The target is a citrate lyase acyl carrier protein from an Acholeplasmataceae bacterium: MKIGIAGSLESSDCLVRAEASDKLEIQIESTVFEFFGNQIRKVILSTLEELGIKAIKIHVNDKGALDYTIRSRLLAAARRMEAS

The starting antibody Fv, numbered sequentially along each chain: VH: QVQLQESGPGLVKPSETLSLTCTVSGGSISRYDNHLGWIRQPPGKGLEWIGSIYFGENTDYNPSLKSRVTISVDTSKNQFSLKMNSMTAADTAVYYCARGDFKEEGNTITLYPYFFEYWGQGTLVTVSS VL: QSALTQPPSVSGAPGQRVAISCTGSSANIGAGYSVHWYQQLPRTAPKLLIYGNNQRPSGVPDRFSGSQSGTSASLVITGLQPEDEADYFCQSLDSSIGGGVFGTGTKVTVL

Predicted complex (target, then binder):
């Protein structure tokens, strides 16, 4: 099973786990989920669109990361998934 | 409640291009939240997937039709379209537009590729001289 | 032809159980791809009946159930009712086609 992990659980960071899948599945845990859950989802989806990825399992554990940080961690996790 | 409605000509001459539009109401087309498709059904026959568009501009087409099919989205008009070139009598069918949305359960969202939750009522397209 | 084969017809009396098979291959159901089922009443558009192998959308009665095993899937209707007379189609992703494929369709007749 191909898996990639990037980031951390430090304040203002996020930990992203990417797994190969036959469907798109996105699970978000965030300290700011009530206010930013939809925004975090949109950042994830726009990043996947740029990568041409239509099926993947993503788990994001967000500790208040900026959109740029979420994007960077997802990109790294996806690259590591492909290399594994 | 999301609703889909096909529009376009009911009669097309052989060799001409079919152009159909699907108008979405009761919800918006979000390039990230849904999977849009076209399916046809010749009279008295089964369903044939024509193609789908998802994540904005990612398209997949049935290989048997790929050389003559284009699907596009206009989010400002809340519409998506089918163009099919070089129509023949074998292309006579009811044409359906369809849409599948993300399924949300708690903090998890899931999109099943190519499943269609919402369907238009269908429009008969006859190819005849 | 279709990569997903269904019996052309099945029948049952009201209250009985019918099962509809959907036979695929290693390129589709056998690859672990989810199976969806659609009901098509006469002269109407298809309606989603089961998604993700066994999930019922809101409004679909629990007498409809789906399952998947190996390269095949099954739709079961218990407590068959006259309004269940319709055509039923399975659907799965197929890796050789690179998209979704519909099964050949099954007409359910209520005797």
């Amino acid at each position: 099973m191909k898996i990639g992990i990037a980031g951390s659980l430090e304040s203002s960071d996020c930990l992203v786990r990417a797994e190969a899948s036959d469907k798109l599945e996105i699970q978000i845990e965030s300290t700011v989920f009530e206010f930013f859950g939809n925004q975090i989802r949109k950042v994830i989806l726009s990043t996947l669109e740029e990568l041409g990825i239509k099926a993947i399992k993503i788990h994001v554990n967000d500790k208040g990361a900026l959109d740029y940080t979420i994007r960077s961690r997802l990109l790294a996790a996806a690259r590591r998934m492909e290399a594994s | 409640q999301v609703q889909l409605q096909e529009s376009g000509p009911g009669l097309v001459k052989p060799s001409e291009t079919l152009s159909l539009t699907c108008t979405v109401s009761g919800g918006s087309i979000s390039r990230y939240d849904n999977h849009l498709g076209w399916i046809r059904q010749p009279p008295g026959k089964g369903l044939e997937w024509i193609g789908s568009i998802y994540f904005g501009e990612n398209t997949d087409y049935n290989p048997s039709l790929k050389s003559r099919v284009t699907i596009s989205v206009d989010t400002s008009k809340n519409q998506f379209s089918l163009k099919m070139n070089s129509m023949t009598a074998a292309d006579t069918a009811v044409y359906y537009c369809a849409r599948g949305d993300f399924k949300e359960e708690g903090n998890t969202i899931t999109l099943y590729p190519y499943f269609f939750e919402y369907w238009g009522q269908g429009t008969l397209v006859t190819v005849s001289s | 032809q279709s990569a997903l084969t269904q019996p052309p017809s099945v029948s049952g009396a009201p209250g009985q159980r019918v099962a509809i098979s959907c036979t695929g291959s290693s390129a589709n159901i056998g690859a672990g791809y989810s199976v969806h089922w659609y009901q098509q009443l006469p002269r109407t558009a298809p309606k989603l009946l089961i998604y993700g192998n066994n999930q019922r959308p809101s409004g679909v009665p629990d007498r409809f159930s789906g399952s998947q095993s190996g390269t095949s899937a099954s739709l079961v209707i218990t407590g068959l009712q006259p309004e269940d007379e319709a055509d039923y189609f399975c659907q799965s992703l197929d890796s050789s086609i690179g998209g979704g494929v519909f099964g050949t369709g099954t007409k359910v007749t209520v005797l």

All structures and binding effects here come from computation rather than measurement.

Problem. What does heavy-chain S30Y+Y32F do to the starting design?

Solution. It is predicted to destabilize the complex severely. In CDR-H1, S30 only grazes target K42, while Y32 lies against target helix residues L45 and S46 and hydrogen-bonds to E49. The mutant cannot be placed reliably, so losing the tyrosine hydroxyl and adding bulk at 30 are both possible causes.

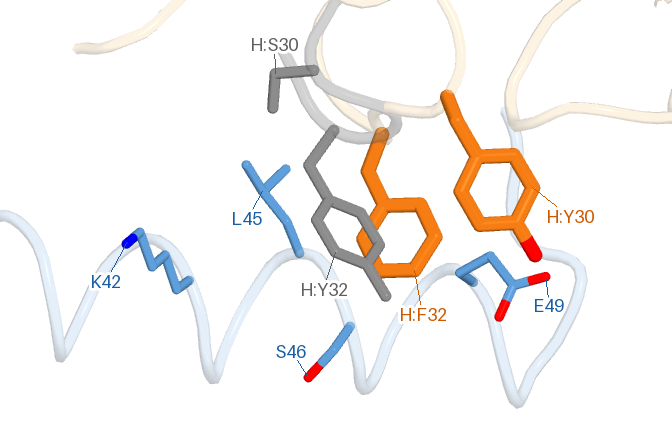
Heavy-chain S30Y+Y32F near target K42, L45, S46 and E49, with old side chains gray, new ones orange and target residues blue. Each close-up shows one of several predicted models, with close polar atoms joined by dashes; only those that persist from model to model count as bonds in the text.

Problem. How does heavy-chain F102M+L111I fare in CDR-H3?

Solution. Computed binding goes down. F102 covers target L24 and L45, and L111 touches L24 while pairing with its backbone. The replacements stay hydrophobic, which suggests that shape matters, but the mutant's pose is too uncertain to blame either.

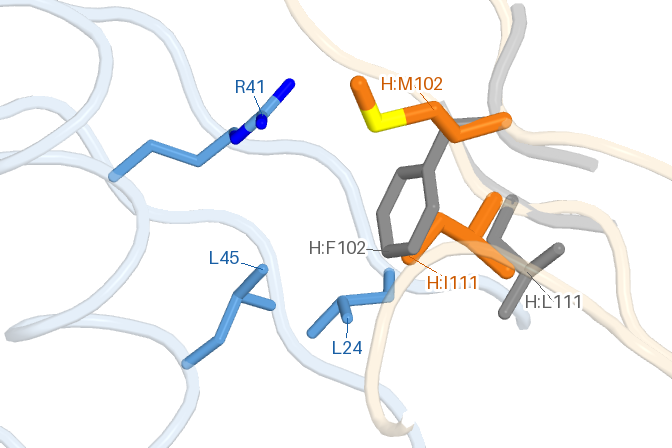
Heavy-chain F102M+L111I with target L24, R41 and L45.

Problem. What follows from heavy-chain D60S in CDR-H2?

Solution. The mutant is predicted to bind worse. D60 forms a salt bridge with target K54, which neutral serine cannot reproduce. That is the likely cost, although no dependable pose emerges.

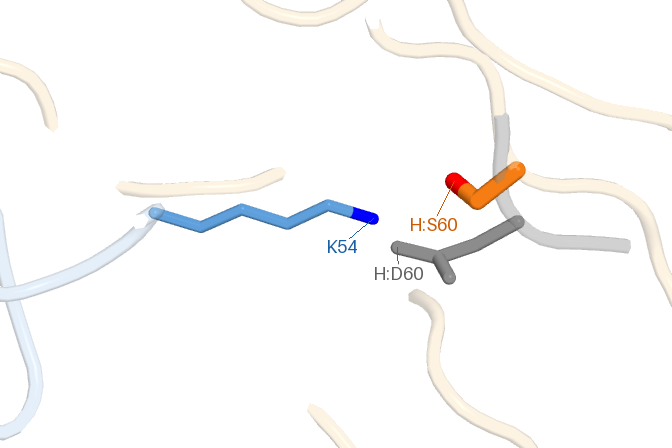
Heavy-chain D60S with target K54.

Problem. What is the effect of heavy-chain Y112I in CDR-H3?

Solution. It comes out behind in the prediction. Y112 rests against target loop residue K23. A flat ring may support lysine's long side chain better than branched isoleucine does, though the mutant's placement is uncertain.

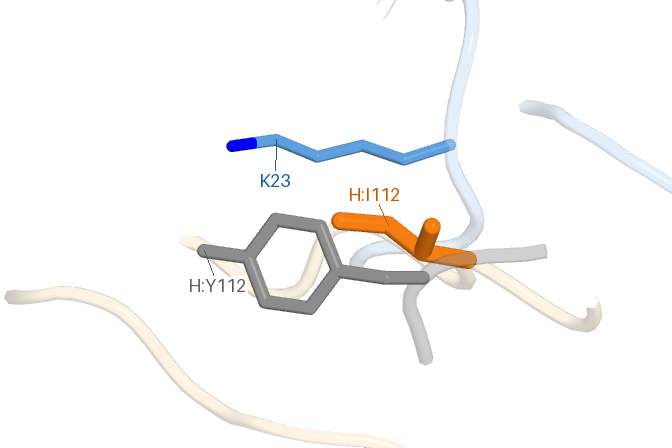
Heavy-chain Y112I near target K23, with the variant overlaid on the earlier design's pose.

Problem. How does heavy-chain Y54L+T110S compare?

Solution. It is predicted to bind far better and becomes the incumbent. L54 keeps the tyrosine's contact with target K54, and S110 settles against target K23 and E25, which threonine only brushed.

Heavy-chain F55 now reaches target L48, and the backbones of heavy-chain E57 and N58 hydrogen-bond to target E49. Meanwhile, heavy-chain R31 and Y32 give up their polar bonds to E49, and Y32 leaves target S46. Smaller side chains may allow closer seating, but the credit belongs to the pair.

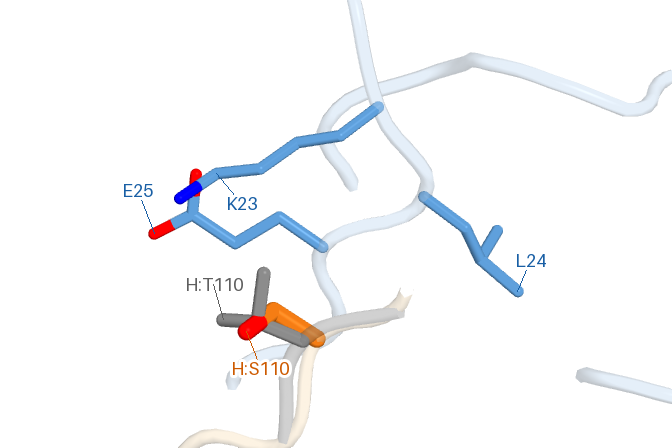
Heavy-chain T110S with target K23, L24 and E25.

Problem. With Y54L+T110S carried forward, what does heavy-chain N58V do?

Solution. Computed binding falls. V58 still touches target E49, but the backbone hydrogen bonds from heavy-chain 57 and 58 disappear, as does the contact of heavy-chain F55 with target L48. Branched valine may disfavor the CDR-H2 shape that this arrangement needs.

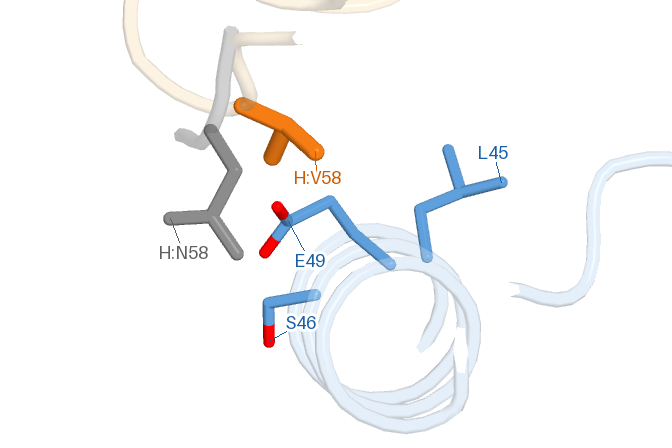
Heavy-chain N58V near target L45, S46 and E49, with the old binder overlaid on the new pose.

Problem. What happens with heavy-chain Y32W+E57K?

Solution. The pair is predicted to destabilize the complex. W32 adds target S46 to its contacts with K42 and L45, and K57 touches target E49 without forming a salt bridge. CDR-H2 loses its backbone bonds to E49, and heavy-chain F55 leaves target L24 and L48. These losses seem to outweigh the larger ring and opposite charge.

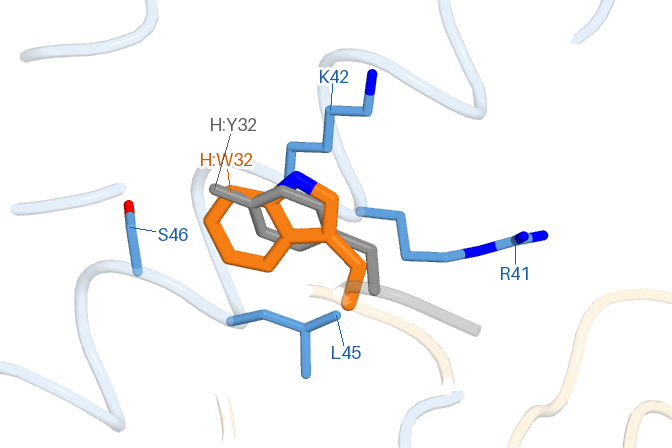
Heavy-chain Y32W with target R41, K42, L45 and S46.

Problem. How does heavy-chain P113R+Y114W fare in CDR-H3?

Solution. It comes out far behind in the prediction. Both original residues lie against target K54. R113 now puts positive charge beside that lysine, and W114 makes no lasting contact. CDR-H2 also loses its backbone bonds to target E49, leaving heavy-chain E57 near that like charge. Repulsion plausibly contributes, even though heavy-chain R31 regains its salt bridge to E49.

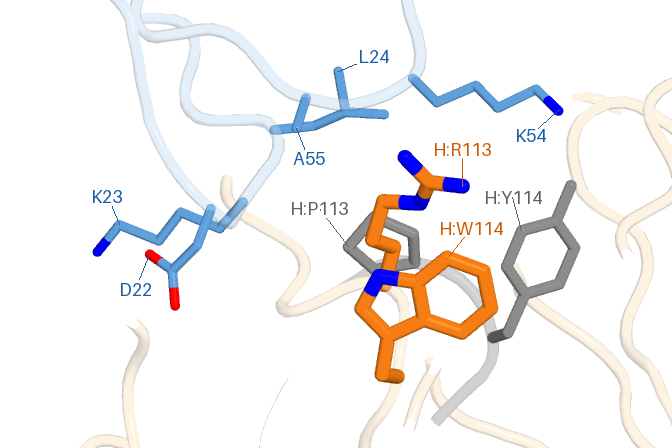
Heavy-chain P113R+Y114W with target D22, K23, L24, K54 and A55.

Problem. What does heavy-chain Y32Q+F102M change?

Solution. This mutant is predicted to bind worse. Q32 preserves the contacts with target K42 and L45, while M102 keeps L45 but loses L24. Flexible side chains may cover this surface less well than rings. Both mutants carrying F102M fall behind, but neither tests it alone.

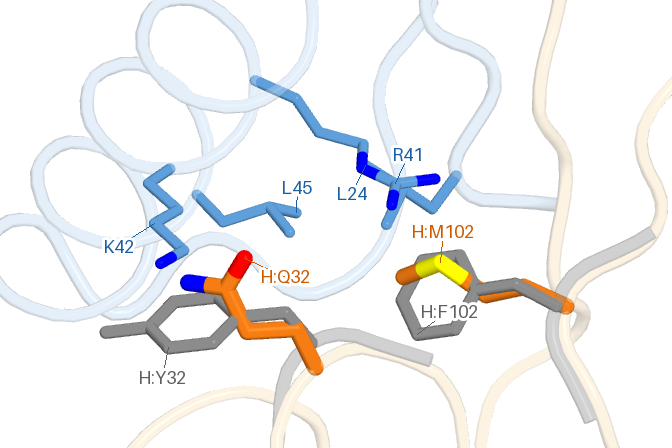
Heavy-chain Y32Q+F102M with target L24, R41, K42 and L45.

Problem. What is the result of heavy-chain N107G+Y114Q?

Solution. Computed binding drops sharply. N107 holds the backbone of target strand residue I28 through both its own backbone and its side chain, whereas glycine only skims the strand. Q114 lets go of target K54, as does heavy-chain P113. CDR-H3 appears to lose its grip at both sites, so neither mutation can take all the blame.

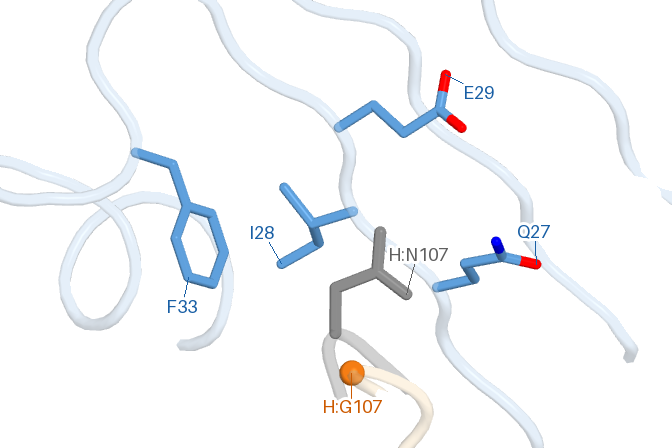
Heavy-chain N107G with target Q27, I28, E29 and F33.

Problem. How does heavy-chain H35E+G100S+I109L perform?

Solution. It is predicted to stabilize the complex and becomes the incumbent. Positions 35 and 100 have no steady target contact before or after. L109 keeps the backbone bond to target I26 but gives up isoleucine's packing against I26 and R41. Heavy-chain Y114 gains a hydrogen bond to target K54, while other CDR-H3 contacts with target K23 and L24 lapse. The contacts do not clearly explain the gain or assign it to one mutation.

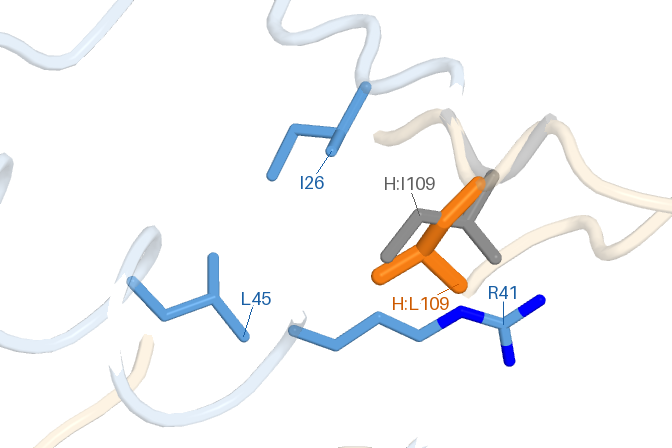
Heavy-chain I109L with target I26, R41 and L45.

Problem. With those mutations retained, what does heavy-chain P113D do?

Solution. It is predicted to bind far worse. Proline sat against target K54, but aspartate hardly reaches it despite the opposite charge. The pose shifts, and CDR-H2 loses packing against K54 and backbone bonds to target E49. Since arginine also featured in a large loss here, proline's rigidity may matter more than charge.

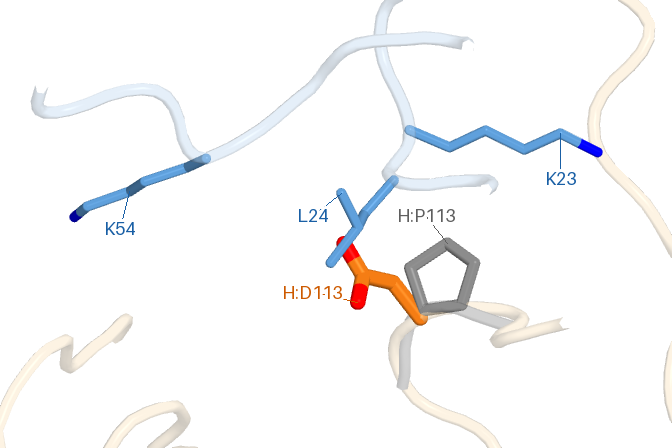
Heavy-chain P113D near target K23, L24 and K54, with the old binder overlaid on the new pose.

Problem. What follows from heavy-chain L109M?

Solution. The prediction puts it far behind. M109 reaches target F33 and R41, but its backbone pairs with target I28 instead of I26, and heavy-chain T108 leaves target E25. This suggests that CDR-H3 slips out of register along the strand, at a cost the new packing cannot repay.

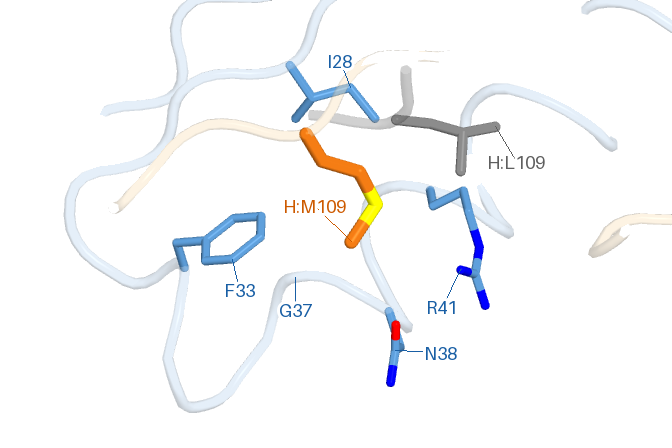
Heavy-chain L109M near target I28, F33, G37, N38 and R41, with the old binder overlaid on the new pose.

Problem. What is the effect of heavy-chain S30G?

Solution. Computed binding goes up, making this the incumbent. Neither residue steadily touches the target, but heavy-chain R31 recovers its salt bridge to target E49, and Y32 recovers its hydrogen bond to E49 and contact with target S46. Heavy-chain N58 loses much of its hold on E49. Glycine's backbone freedom may help CDR-H1 face the helix.

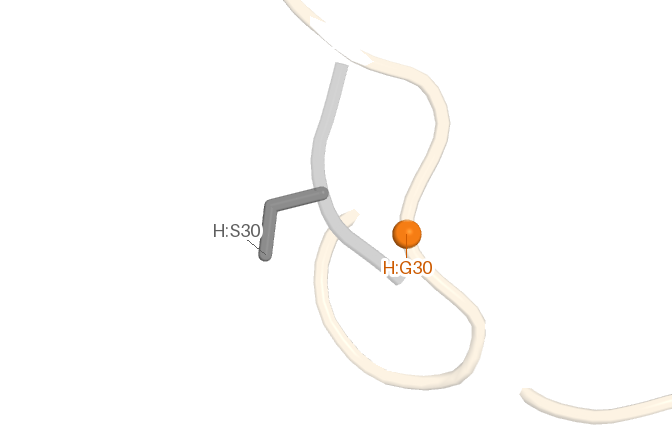
Heavy-chain S30G, with no target residue close enough to draw.

Problem. With S30G in place, how does light-chain N54S fare?

Solution. Predicted binding is essentially unchanged, so the incumbent stays. This CDR-L2 position makes no lasting target contact with either side chain.

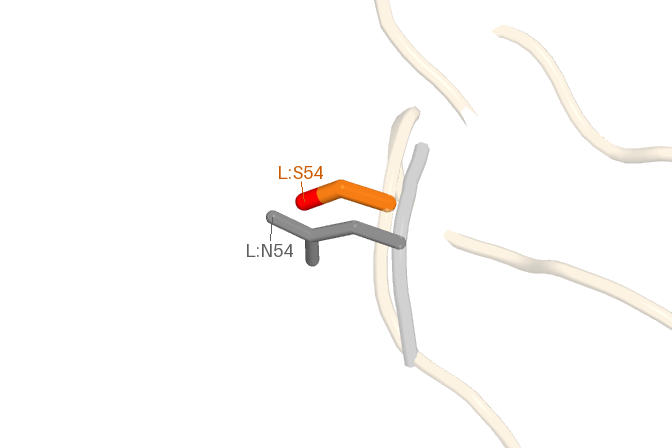
Light-chain N54S, with no target residue close enough to draw.

Problem. What happens when heavy-chain N58V is combined with light-chain I97V?

Solution. The pair comes out level in the prediction and is not kept. V58 trades a hydrogen bond to the backbone of target E49 for packing against E49 and K54, while heavy-chain F102 leaves target L45. Light-chain 97 stays clear of the target. N58V may cost less than in its earlier step because CDR-H1 now holds E49, though the accompanying mutation clouds the comparison.

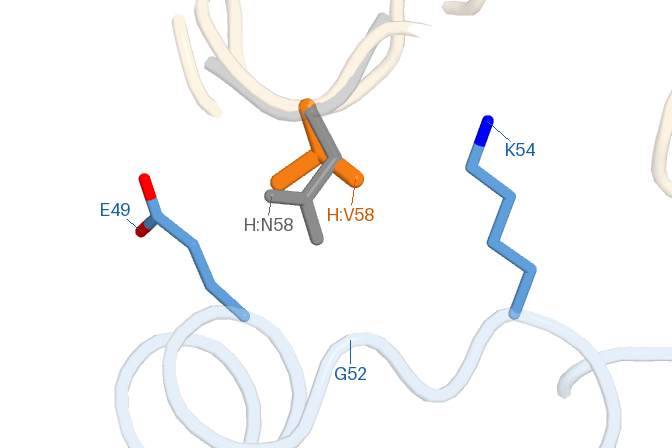
Heavy-chain N58V with target E49, G52 and K54.

Problem. What does light-chain S96I do in CDR-L3?

Solution. Computed binding holds steady, and the incumbent remains. Neither side chain engages the target, so the added hydrophobic surface apparently has nothing to bury against.

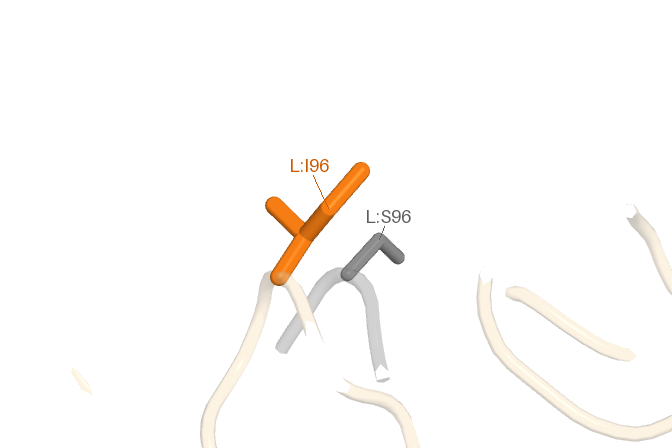
Light-chain S96I, with no target residue close enough to draw.

The best design carries heavy-chain S30G+H35E+Y54L+G100S+I109L+T110S. It has a confidently modelled interface and is predicted to bind far better than the start: VH: QVQLQESGPGLVKPSETLSLTCTVSGGSIGRYDNELGWIRQPPGKGLEWIGSILFGENTDYNPSLKSRVTISVDTSKNQFSLKMNSMTAADTAVYYCARSDFKEEGNTLSLYPYFFEYWGQGTLVTVSS VL: QSALTQPPSVSGAPGQRVAISCTGSSANIGAGYSVHWYQQLPRTAPKLLIYGNNQRPSGVPDRFSGSQSGTSASLVITGLQPEDEADYFCQSLDSSIGGGVFGTGTKVTVL

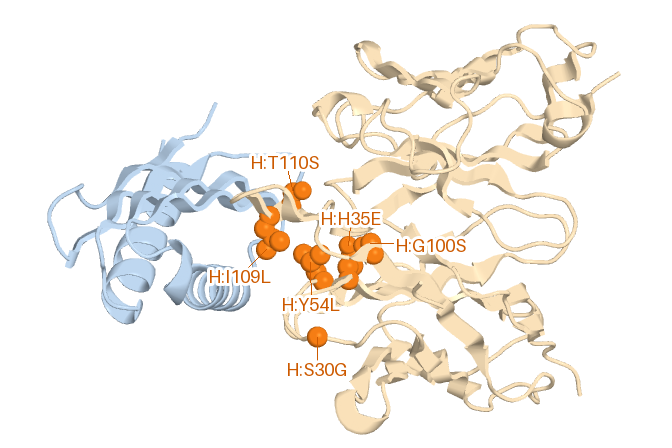
The final complex, with the target pale blue, the binder pale orange and side chains that differ from the start as orange spheres.

Against this target, the predictions favor a CDR-H3 that runs along the exposed strand, with heavy-chain N107, L109 and L111 pairing with the backbones of target I28, I26 and L24. They favor aromatic heavy-chain F55 and F102 over the hydrophobic patch around target L24 and L45, and the ring of heavy-chain Y112 against target K23. Target E49 is best met by the positive charge of heavy-chain R31, the hydroxyl of Y32 and the CDR-H2 backbone. Target K54 suits acidic heavy-chain D60, with L54 alongside. The light chain adds little beyond a hydrogen bond from its S34 to target D22.

The predictions also favor glycine at heavy-chain 30 and, as a pair, leucine at 54 with serine at 110. They argue against methionine at heavy-chain 109, charged replacements for P113, and larger side chains whose new contacts come at the expense of backbone hydrogen bonds.